# Designing a minibinder for an ABC transporter ATP-binding protein

The target is an ABC transporter ATP-binding protein.

Target sequence: MTEQDSPVQGRAAGAESSAPAPALEVRDLSLRIGGAQILEDISLTVPRGQIVGVIGPNGAGKTTLFNLVSGVHAPTSGQVLLGGRDLTRSSITQRANAGLGRTFQTSSLFPGLTVHENARLAAQVTEGRAISLFSFPRRGDAASRRASELLEEVGLAHRAEHRAGDLPHGDKRKLEIAMLLATDPQVVLLDEPMAGVASGDVPGLTEVIRGLHRDHGCTVLMVEHHMEVLLGLVERVAVLHFGHLLAMDTPEAVMADPTVQSAYLGETV

Starting binder: DLAELLEELIEEFPDASEEELEKEYAKIGKYMYEYLASKNLEGGGGDEEEDEKLEKLYKKAQEKFEERWEEIEEEEEEQ

Modelled complex:
Amino acid sequence: MTEQDSPVQGRAAGAESSAPAPALEVRDLSLRIGGAQILEDISLTVPRGQIVGVIGPNGAGKTTLFNLVSGVHAPTSGQVLLGGRDLTRSSITQRANAGLGRTFQTSSLFPGLTVHENARLAAQVTEGRAISLFSFPRRGDAASRRASELLEEVGLAHRAEHRAGDLPHGDKRKLEIAMLLATDPQVVLLDEPMAGVASGDVPGLTEVIRGLHRDHGCTVLMVEHHMEVLLGLVERVAVLHFGHLLAMDTPEAVMADPTVQSAYLGETV
Amino acid sequence: DLAELLEELIEEFPDASEEELEKEYAKIGKYMYEYLASKNLEGGGGDEEEDEKLEKLYKKAQEKFEERWEEIEEEEEEQ
Repeated sequence: MTEQDSPVQGRAAGAESSAPAPALEVRDLSLRIGGAQILEDISLTVPRGQIVGVIGPNGAGKTTLFNLVSGVHAPTSGQVLLGGRDLTRSSITQRANAGLGRTFQTSSLFPGLTVHENARLAAQVTEGRAISLFSFPRRGDAASRRASELLEEVGLAHRAEHRAGDLPHGDKRKLEIAMLLATDPQVVLLDEPMAGVASGDVPGLTEVIRGLHRDHGCTVLMVEHHMEVLLGLVERVAVLHFGHLLAMDTPEAVMADPTVQSAYLGETV
Repeated sequence: DLAELLEELIEEFPDASEEELEKEYAKIGKYMYEYLASKNLEGGGGDEEEDEKLEKLYKKAQEKFEERWEEIEEEEEEQ
């Protein structure tokens, strides 16, 4: 590839040795509320097209980290960078427009609308930005077709006309992921997506999450309580404990770390 | 206020061109989705009563759009 005047930017192949900026970077991120230090000096990166996990006991600061990255709260100090751009002071809307998507622990859907209509609403946001004479509001419009495609990908096509509120919990998570994909995100924050999901449904939801990066090229930061949920999905795991980054390593190294085991107070990591 | 916008649309649905209908339909869909995003980012948890109200208004507005689309199609076929 090119050397001096290489538009390192224009090396379309992405196979070059030069690594692009991480898809997501958090630098020395701290948050103090009312004198209480909630997070202190958190630094981590999520390389493009990878899934990185964050685990920790309750109260470790996992949700706070996601709130700072998504812009719900402003940090006391430190930076949040998306694709190398410093978005620390940008609004939630500006970060979303820059390609940041997020799910939450709580439901992100209209329970009284159908599964398909929830997906179509999300798809219409992308289609609505580019007003097109071919984007009609009737059956078979572009947003409706996109919604149907996404429901097929997450295994919900057979429930498309069902009321979304009637879905089993794991299927609601799949719908929320489909809705997120409909917005065409670059970086996805998954906030405990397996919480409340029956153990028999975990493998199916795991494959949906794997499809985010495998099939859509999304970069994923995923928060969970226990390592078991992350096994087979992530290359690296950050461990939060009382607002500090306790460890950042492979799943195997983290599970073997006595300090991490101690932070869980004898519970399973 | 999204509920007010939907109520006004239902009561006095505009005599709109095909292009105007497409823009208006995309706009209400965008606002519905933005409502979800805002609700979730403000700490999660919803107001189930407001959700139900918006869902009902949204479906009524959709019926108005569908009716107008059918009228446009009939007008074009009669030419």

Every structure and effect described here is a model-based prediction, and none has been tested experimentally.

## Along the target's Phe104–Leu113 loop and neighboring helix

Once p.Asn40Leu is in the binder, predicted affinity is much lower. Asn40, in the binder's second helix, rests against target Phe104 and Ser108 and hydrogen-bonds to the serine. Leucine still touches Ser108, but it cannot make that bond and loses Phe104 too. This stretch of loop seems to need a polar partner, so the starting sequence remains the working design.

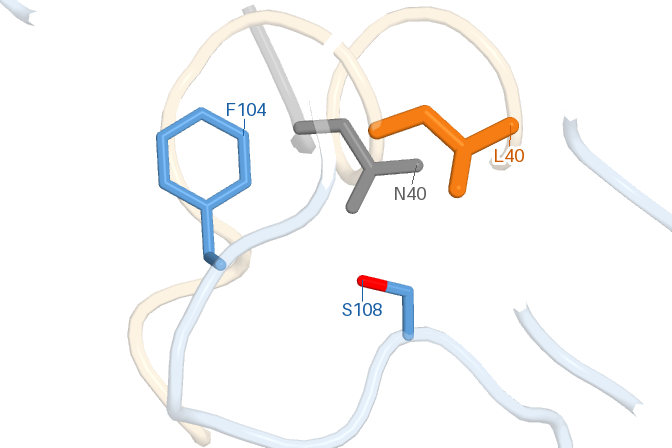
Close-up of p.Asn40Leu near target Phe104 and Ser108, with the old side chain in gray, the new one in orange and target residues in blue. In every panel, a dashed line is a polar contact in that particular model; only those that persist from model to model count as bonds in the text.

In the third helix, p.Glu55Gln leaves the modelled hold on the target looser than the working design's. Glu55 lies against target Phe110, Gly112 and Leu113 and hydrogen-bonds to the Gly112 backbone. Glutamine keeps the bond and Phe110 but gives up the remaining packing. The two side chains are nearly the same shape, so the negative charge may help seat this residue. Glu55 stays.

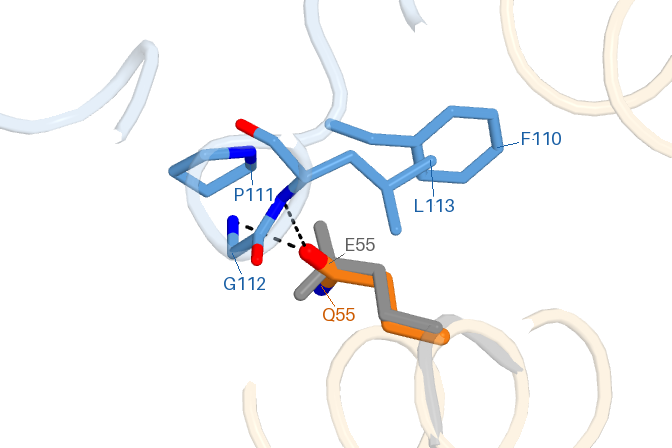
p.Glu55Gln beside target Phe110, Gly112 and Leu113.

The model suggests that p.Tyr25His hinders recognition of the target. Tyr25, in the second helix, lies against target Arg120 and Pro137 and hydrogen-bonds to the arginine. Histidine loses all of this and meets target Phe136 instead, as does binder Phe65, while binder Gln62 loses its bond to target Glu117. The smaller, more polar ring is probably a poorer partner for arginine, and it is not kept.

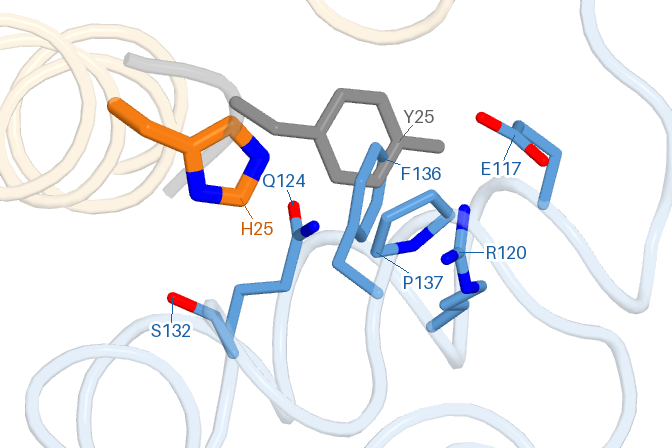
p.Tyr25His with target Arg120, Phe136 and Pro137.

The p.Tyr33Trp variant is predicted to bind about as well as the working design. Tyr33, further along the same helix, covers a largely nonpolar patch formed by target Ala122, Val125 and Thr183. Tryptophan extends this to target Leu121 and Met179. Elsewhere, binder Phe65 reaches target Pro137, but binder Asn40 slips off target Phe104. The patch accommodates a larger ring with no evident net benefit, so tyrosine stays.

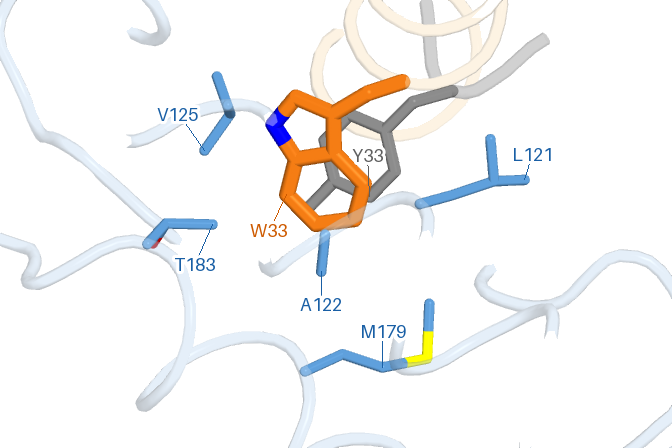
p.Tyr33Trp among target Leu121, Ala122, Val125, Met179 and Thr183.

With p.Glu55Lys, predicted binding is severely impaired, and the variant is dropped. The model cannot place this binder with confidence, so there are no reliable contacts to compare with glutamate's grip on target Phe110, Gly112 and Leu113. A preference for negative charge would fit both this result and the milder loss with glutamine.

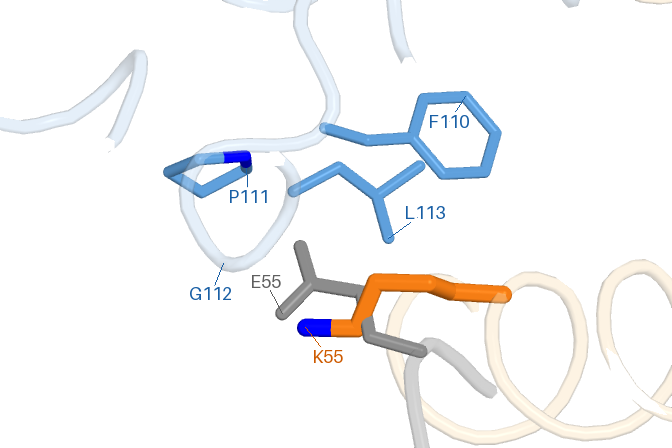
p.Glu55Lys with target Phe110, Pro111, Gly112 and Leu113.

## In and around the nonpolar contacts

p.Ala37Gln is predicted to strengthen binding, and this variant becomes the working design. Neither side chain at this second-helix position makes a lasting contact with the target. A turn away, binder Asn40 gains a hydrogen bond to target Thr106, while binder Tyr33 loses target Thr183 and binder Tyr58 loses target Glu117. The benefit may come from a small adjustment in how the helix sits, but the contacts do not settle it.

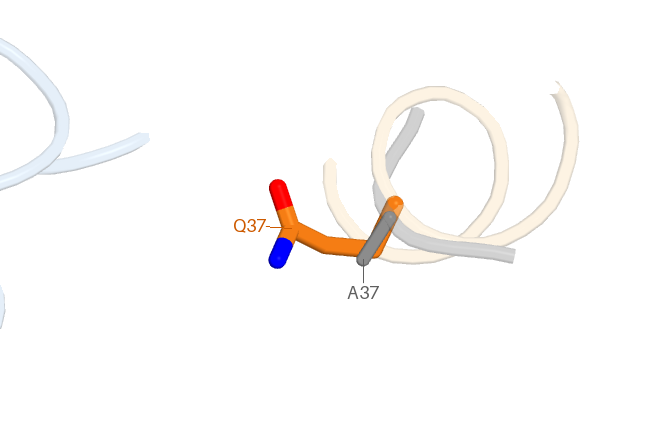
Close-up of p.Ala37Gln, with no target residue near enough to draw.

With p.Leu54Tyr in the third helix, affinity is expected to be lower. Leucine and tyrosine both lie against target Phe110, so the contacts offer no explanation. Perhaps the compact aliphatic side chain fits beside that ring more comfortably than a rigid phenol does. Leu54 stays.

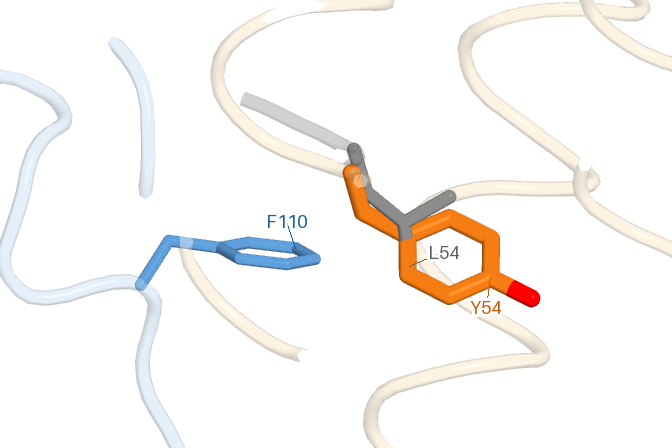
p.Leu54Tyr next to target Phe110.

p.Tyr33Ala loosens the predicted hold on the target and is set aside. Where tyrosine covers target Ala122 and Val125, alanine only grazes Leu121, Gln124 and Val125, and the binder shifts. New contacts form, including binder Leu36 with target Met179, but Leu36 leaves target Ser108, and binder Asn40 loses target Phe104 and Thr106. Since tryptophan is tolerated here, the likely need is enough bulk to fill the patch and steady the helix.

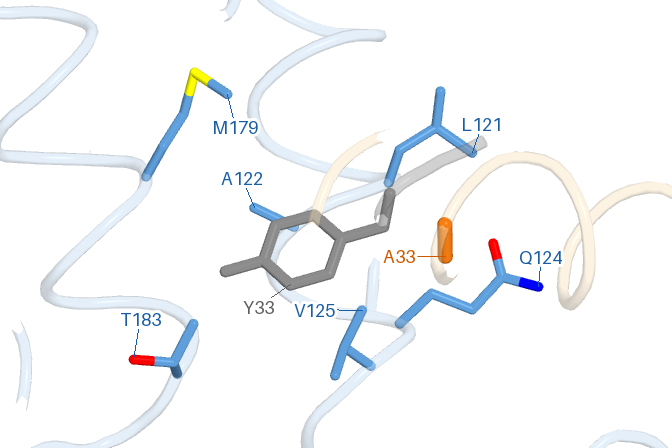
p.Tyr33Ala with target Leu121, Ala122, Gln124 and Val125.

## The target's Pro137–Gly140 loop and the binder's outer surface

According to the model, p.Phe65Tyr enhances recognition, and it joins Gln37 in the working design. Phe65, in the third helix, rests on target Pro137. Tyrosine trades that contact for a hydrogen bond to the backbone of target Gly140, a plausible use of its hydroxyl. Binder Glu18 also gains a salt bridge to target Arg138, and binder Tyr25 a bond to target Arg120. Together these seem to outweigh the approach of binder Glu22 to the like-charged target Glu127.

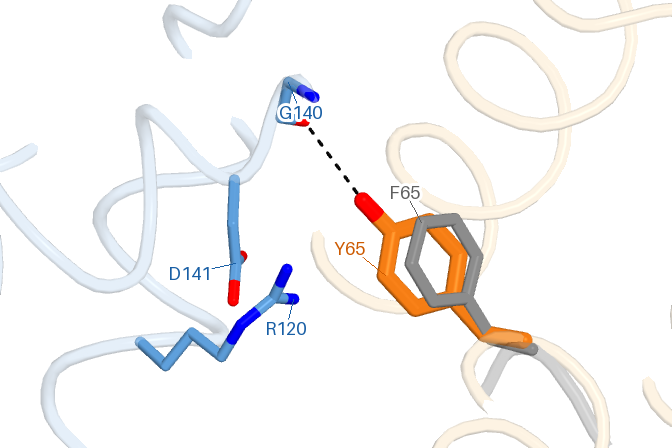
p.Phe65Tyr near target Arg120, Gly140 and Asp141.

The p.Glu8Asp variant comes out about level in predicted affinity and is not adopted. Position 8, in the first helix, has no persistent target contact with either acid, so shortening it would be expected to matter little. A salt bridge from binder Lys59 to target Glu117 disappears at no apparent cost.

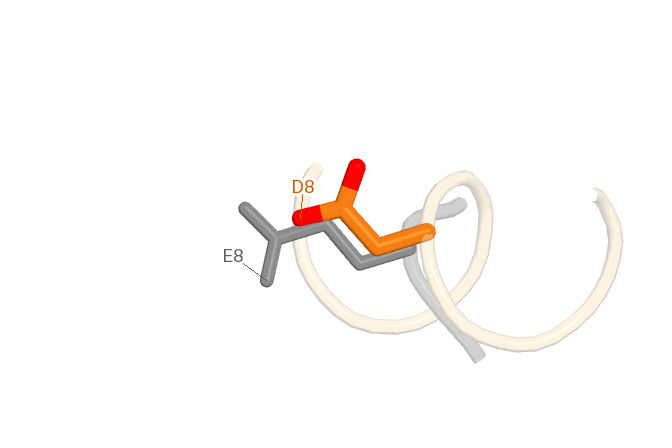
Close-up of p.Glu8Asp, with no target residue in drawing range.

Predicted binding is essentially preserved under p.Trp69Tyr. Trp69, in the third helix, lies against target Arg138 and Arg139, whereas tyrosine only brushes these and Pro137. Binder Glu18 also loses its salt bridge to target Arg138, and binder Met32 its contact with target Leu121. Close packing on this loop appears dispensable, but with nothing gained, Trp69 stays.

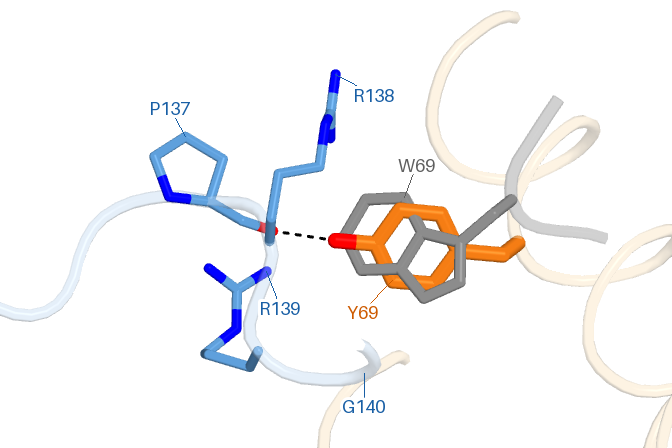
p.Trp69Tyr beside target Pro137, Arg138 and Arg139.

## Around target Gly112 and Val125

p.Glu55Tyr is predicted to weaken binding sharply. Tyrosine retains glutamate's contacts with target Phe110 and Gly112, including the backbone hydrogen bond, but loses Leu113. The binder shifts, taking its Lys30 off target Val125 and its Tyr33 off target Leu121. As with glutamine, the hydrogen bond alone is not enough, and here bulk probably compounds the loss of charge. Glu55 is retained.

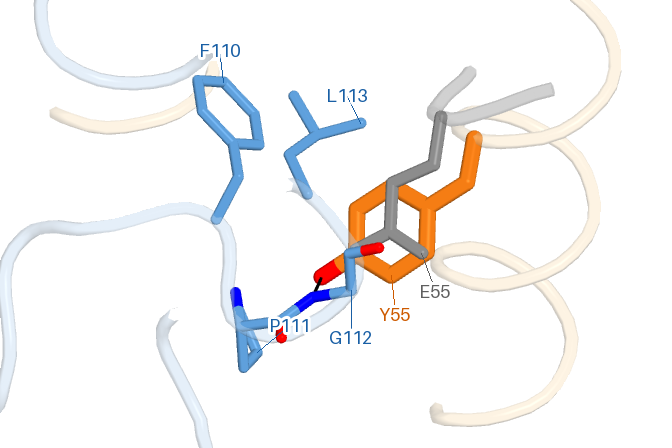
p.Glu55Tyr against target Phe110, Gly112 and Leu113.

Once p.Lys30Tyr is in the second helix, computed affinity falls steeply, so the variant is discarded. Both side chains touch target Val125, and the only contact lost is the salt bridge from binder Lys59 to target Glu117. That bridge also vanishes harmlessly with p.Glu8Asp, so the contacts leave this drop unexplained.

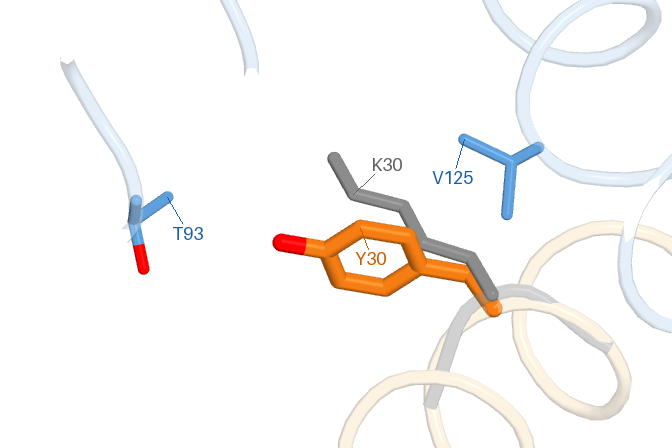
p.Lys30Tyr with target Thr93 and Val125.

Tried again, now alongside Gln37 and Tyr65, p.Glu55Lys leaves the predicted hold far looser and is not kept. This time the binder can be placed. Lysine touches target Gly112 and Leu113 but loses Phe110 and the backbone hydrogen bond. Binder Lys59 also leaves target Leu113, and binder Tyr65 loses its bond to target Gly140. Glutamate's combination of charge and size seems the best match for this turn.

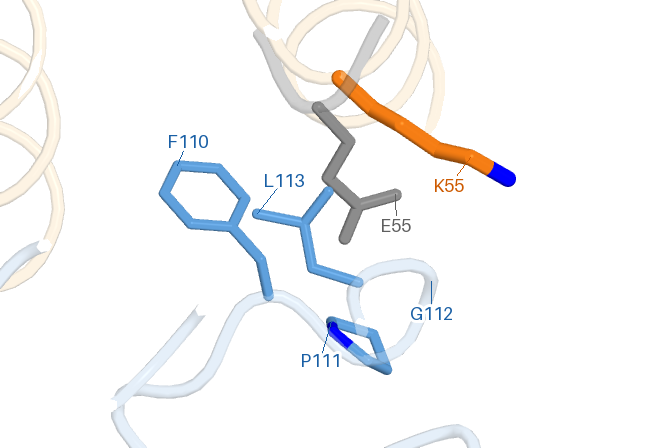
p.Glu55Lys near target Phe110, Gly112 and Leu113.

## The target's arginines and Gln124

The model suggests that p.Glu73Lys makes little difference to recognition. Glu73, toward the end of the third helix, forms a salt bridge with target Arg139, while lysine finds no stable partner. Binder Tyr65 loses its bond to target Gly140, and binder Lys23 picks up target Ile131. A salt bridge at the rim may be worth little because water competes for both charges. Glu73 stays.

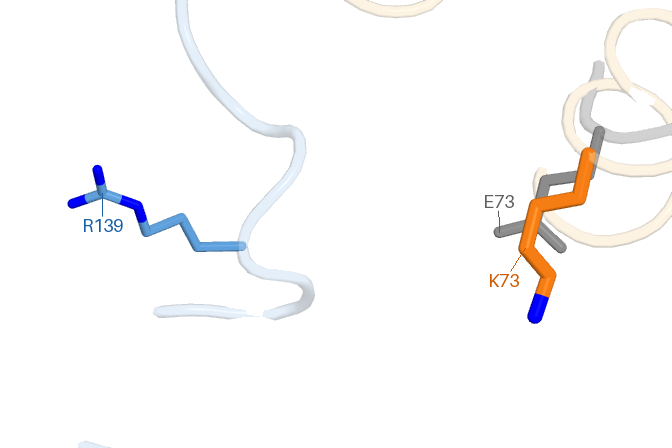
p.Glu73Lys and target Arg139.

For p.Ala26Ser, the prediction is roughly equal affinity. Ala26, in the second helix, touches target Glu127, whereas serine just skims target Gln124 and makes no hydrogen bond. Either small side chain seems acceptable, and the working design keeps alanine.

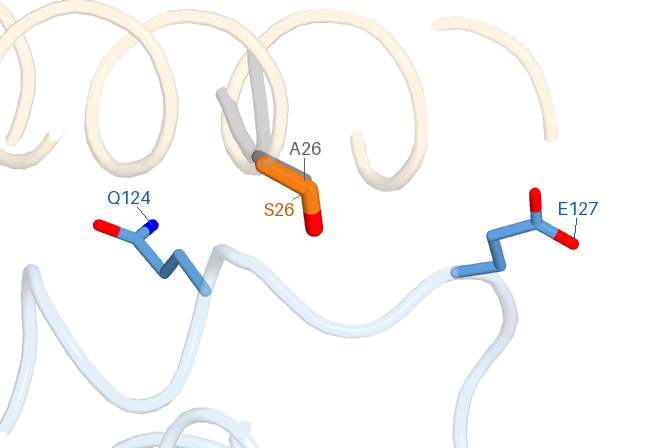
p.Ala26Ser with target Gln124 and Glu127.

With p.Tyr25Phe, predicted binding improves, and the substitution is carried forward. Phenylalanine gives up the hydrogen bond to target Arg120 but keeps the packing against it and a backbone hydrogen bond with target Gln124. Binder Gln62 now bonds to target Arg120 and Glu117, and binder Tyr58 settles against Glu117, although binder Met32 loses target Leu121. Removing the hydroxyl may free the arginine for Gln62. Taken with the histidine variant, this suggests that the ring's contact with Arg120 is what counts.

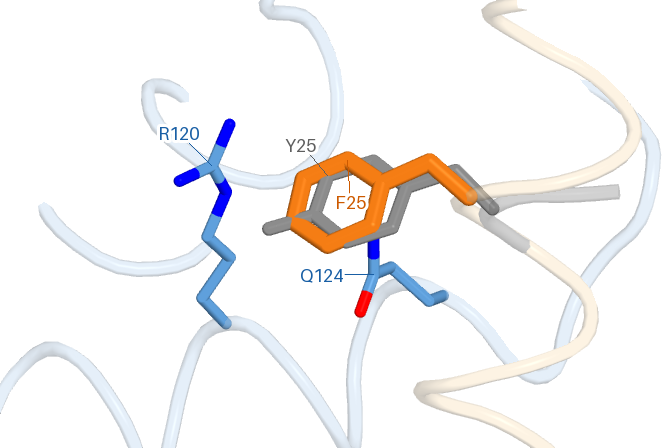
p.Tyr25Phe beside target Arg120 and Gln124.

## What the target asks of a binder

The best design combines p.Ala37Gln, p.Phe65Tyr and p.Tyr25Phe. It is predicted to bind far better than the starting binder, with a confidently modelled interface.

Final binder: DLAELLEELIEEFPDASEEELEKEFAKIGKYMYEYLQSKNLEGGGGDEEEDEKLEKLYKKAQEKYEERWEEIEEEEEEQ

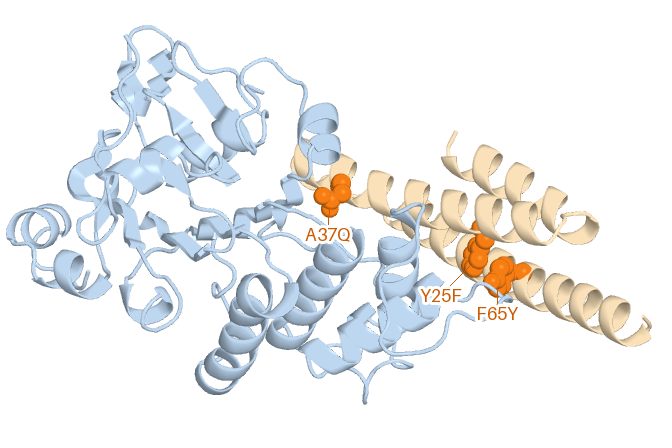
The final complex, with the target in pale blue, the binder in pale orange and side chains that differ from the start as orange spheres.

The predictions favor a nonpolar center supplied by the binder's second and third helices. Binder Met32, Tyr35, Leu36 and Leu54 gather around target Phe110, and binder Leu41 meets target Ile92 and Phe104, though of these only Leu54 is varied. Position 33 needs a large ring, tyrosine or tryptophan, over the target's Ala122–Val125 patch. Position 25 does best with phenylalanine against target Arg120, with binder Gln62 bonding to that arginine and to target Glu117.

Along the target's Phe104–Leu113 loop, they favor specific polar partners: Asn40 for target Thr106, Ser107 and Ser108, and Glu55 for the turn at target Gly112. Lys30 is worth keeping, and Gln37 helps without a steady contact of its own. Tyrosine is preferred to phenylalanine at 65, although its bond to target Gly140 does not persist in the final model. Positions 8, 26, 69 and 73 tolerate the substitutions tried.

The changes to avoid, on these predictions, are leucine at 40, glutamine and especially lysine or tyrosine at 55, alanine at 33, histidine at 25, and tyrosine at 30 or 54.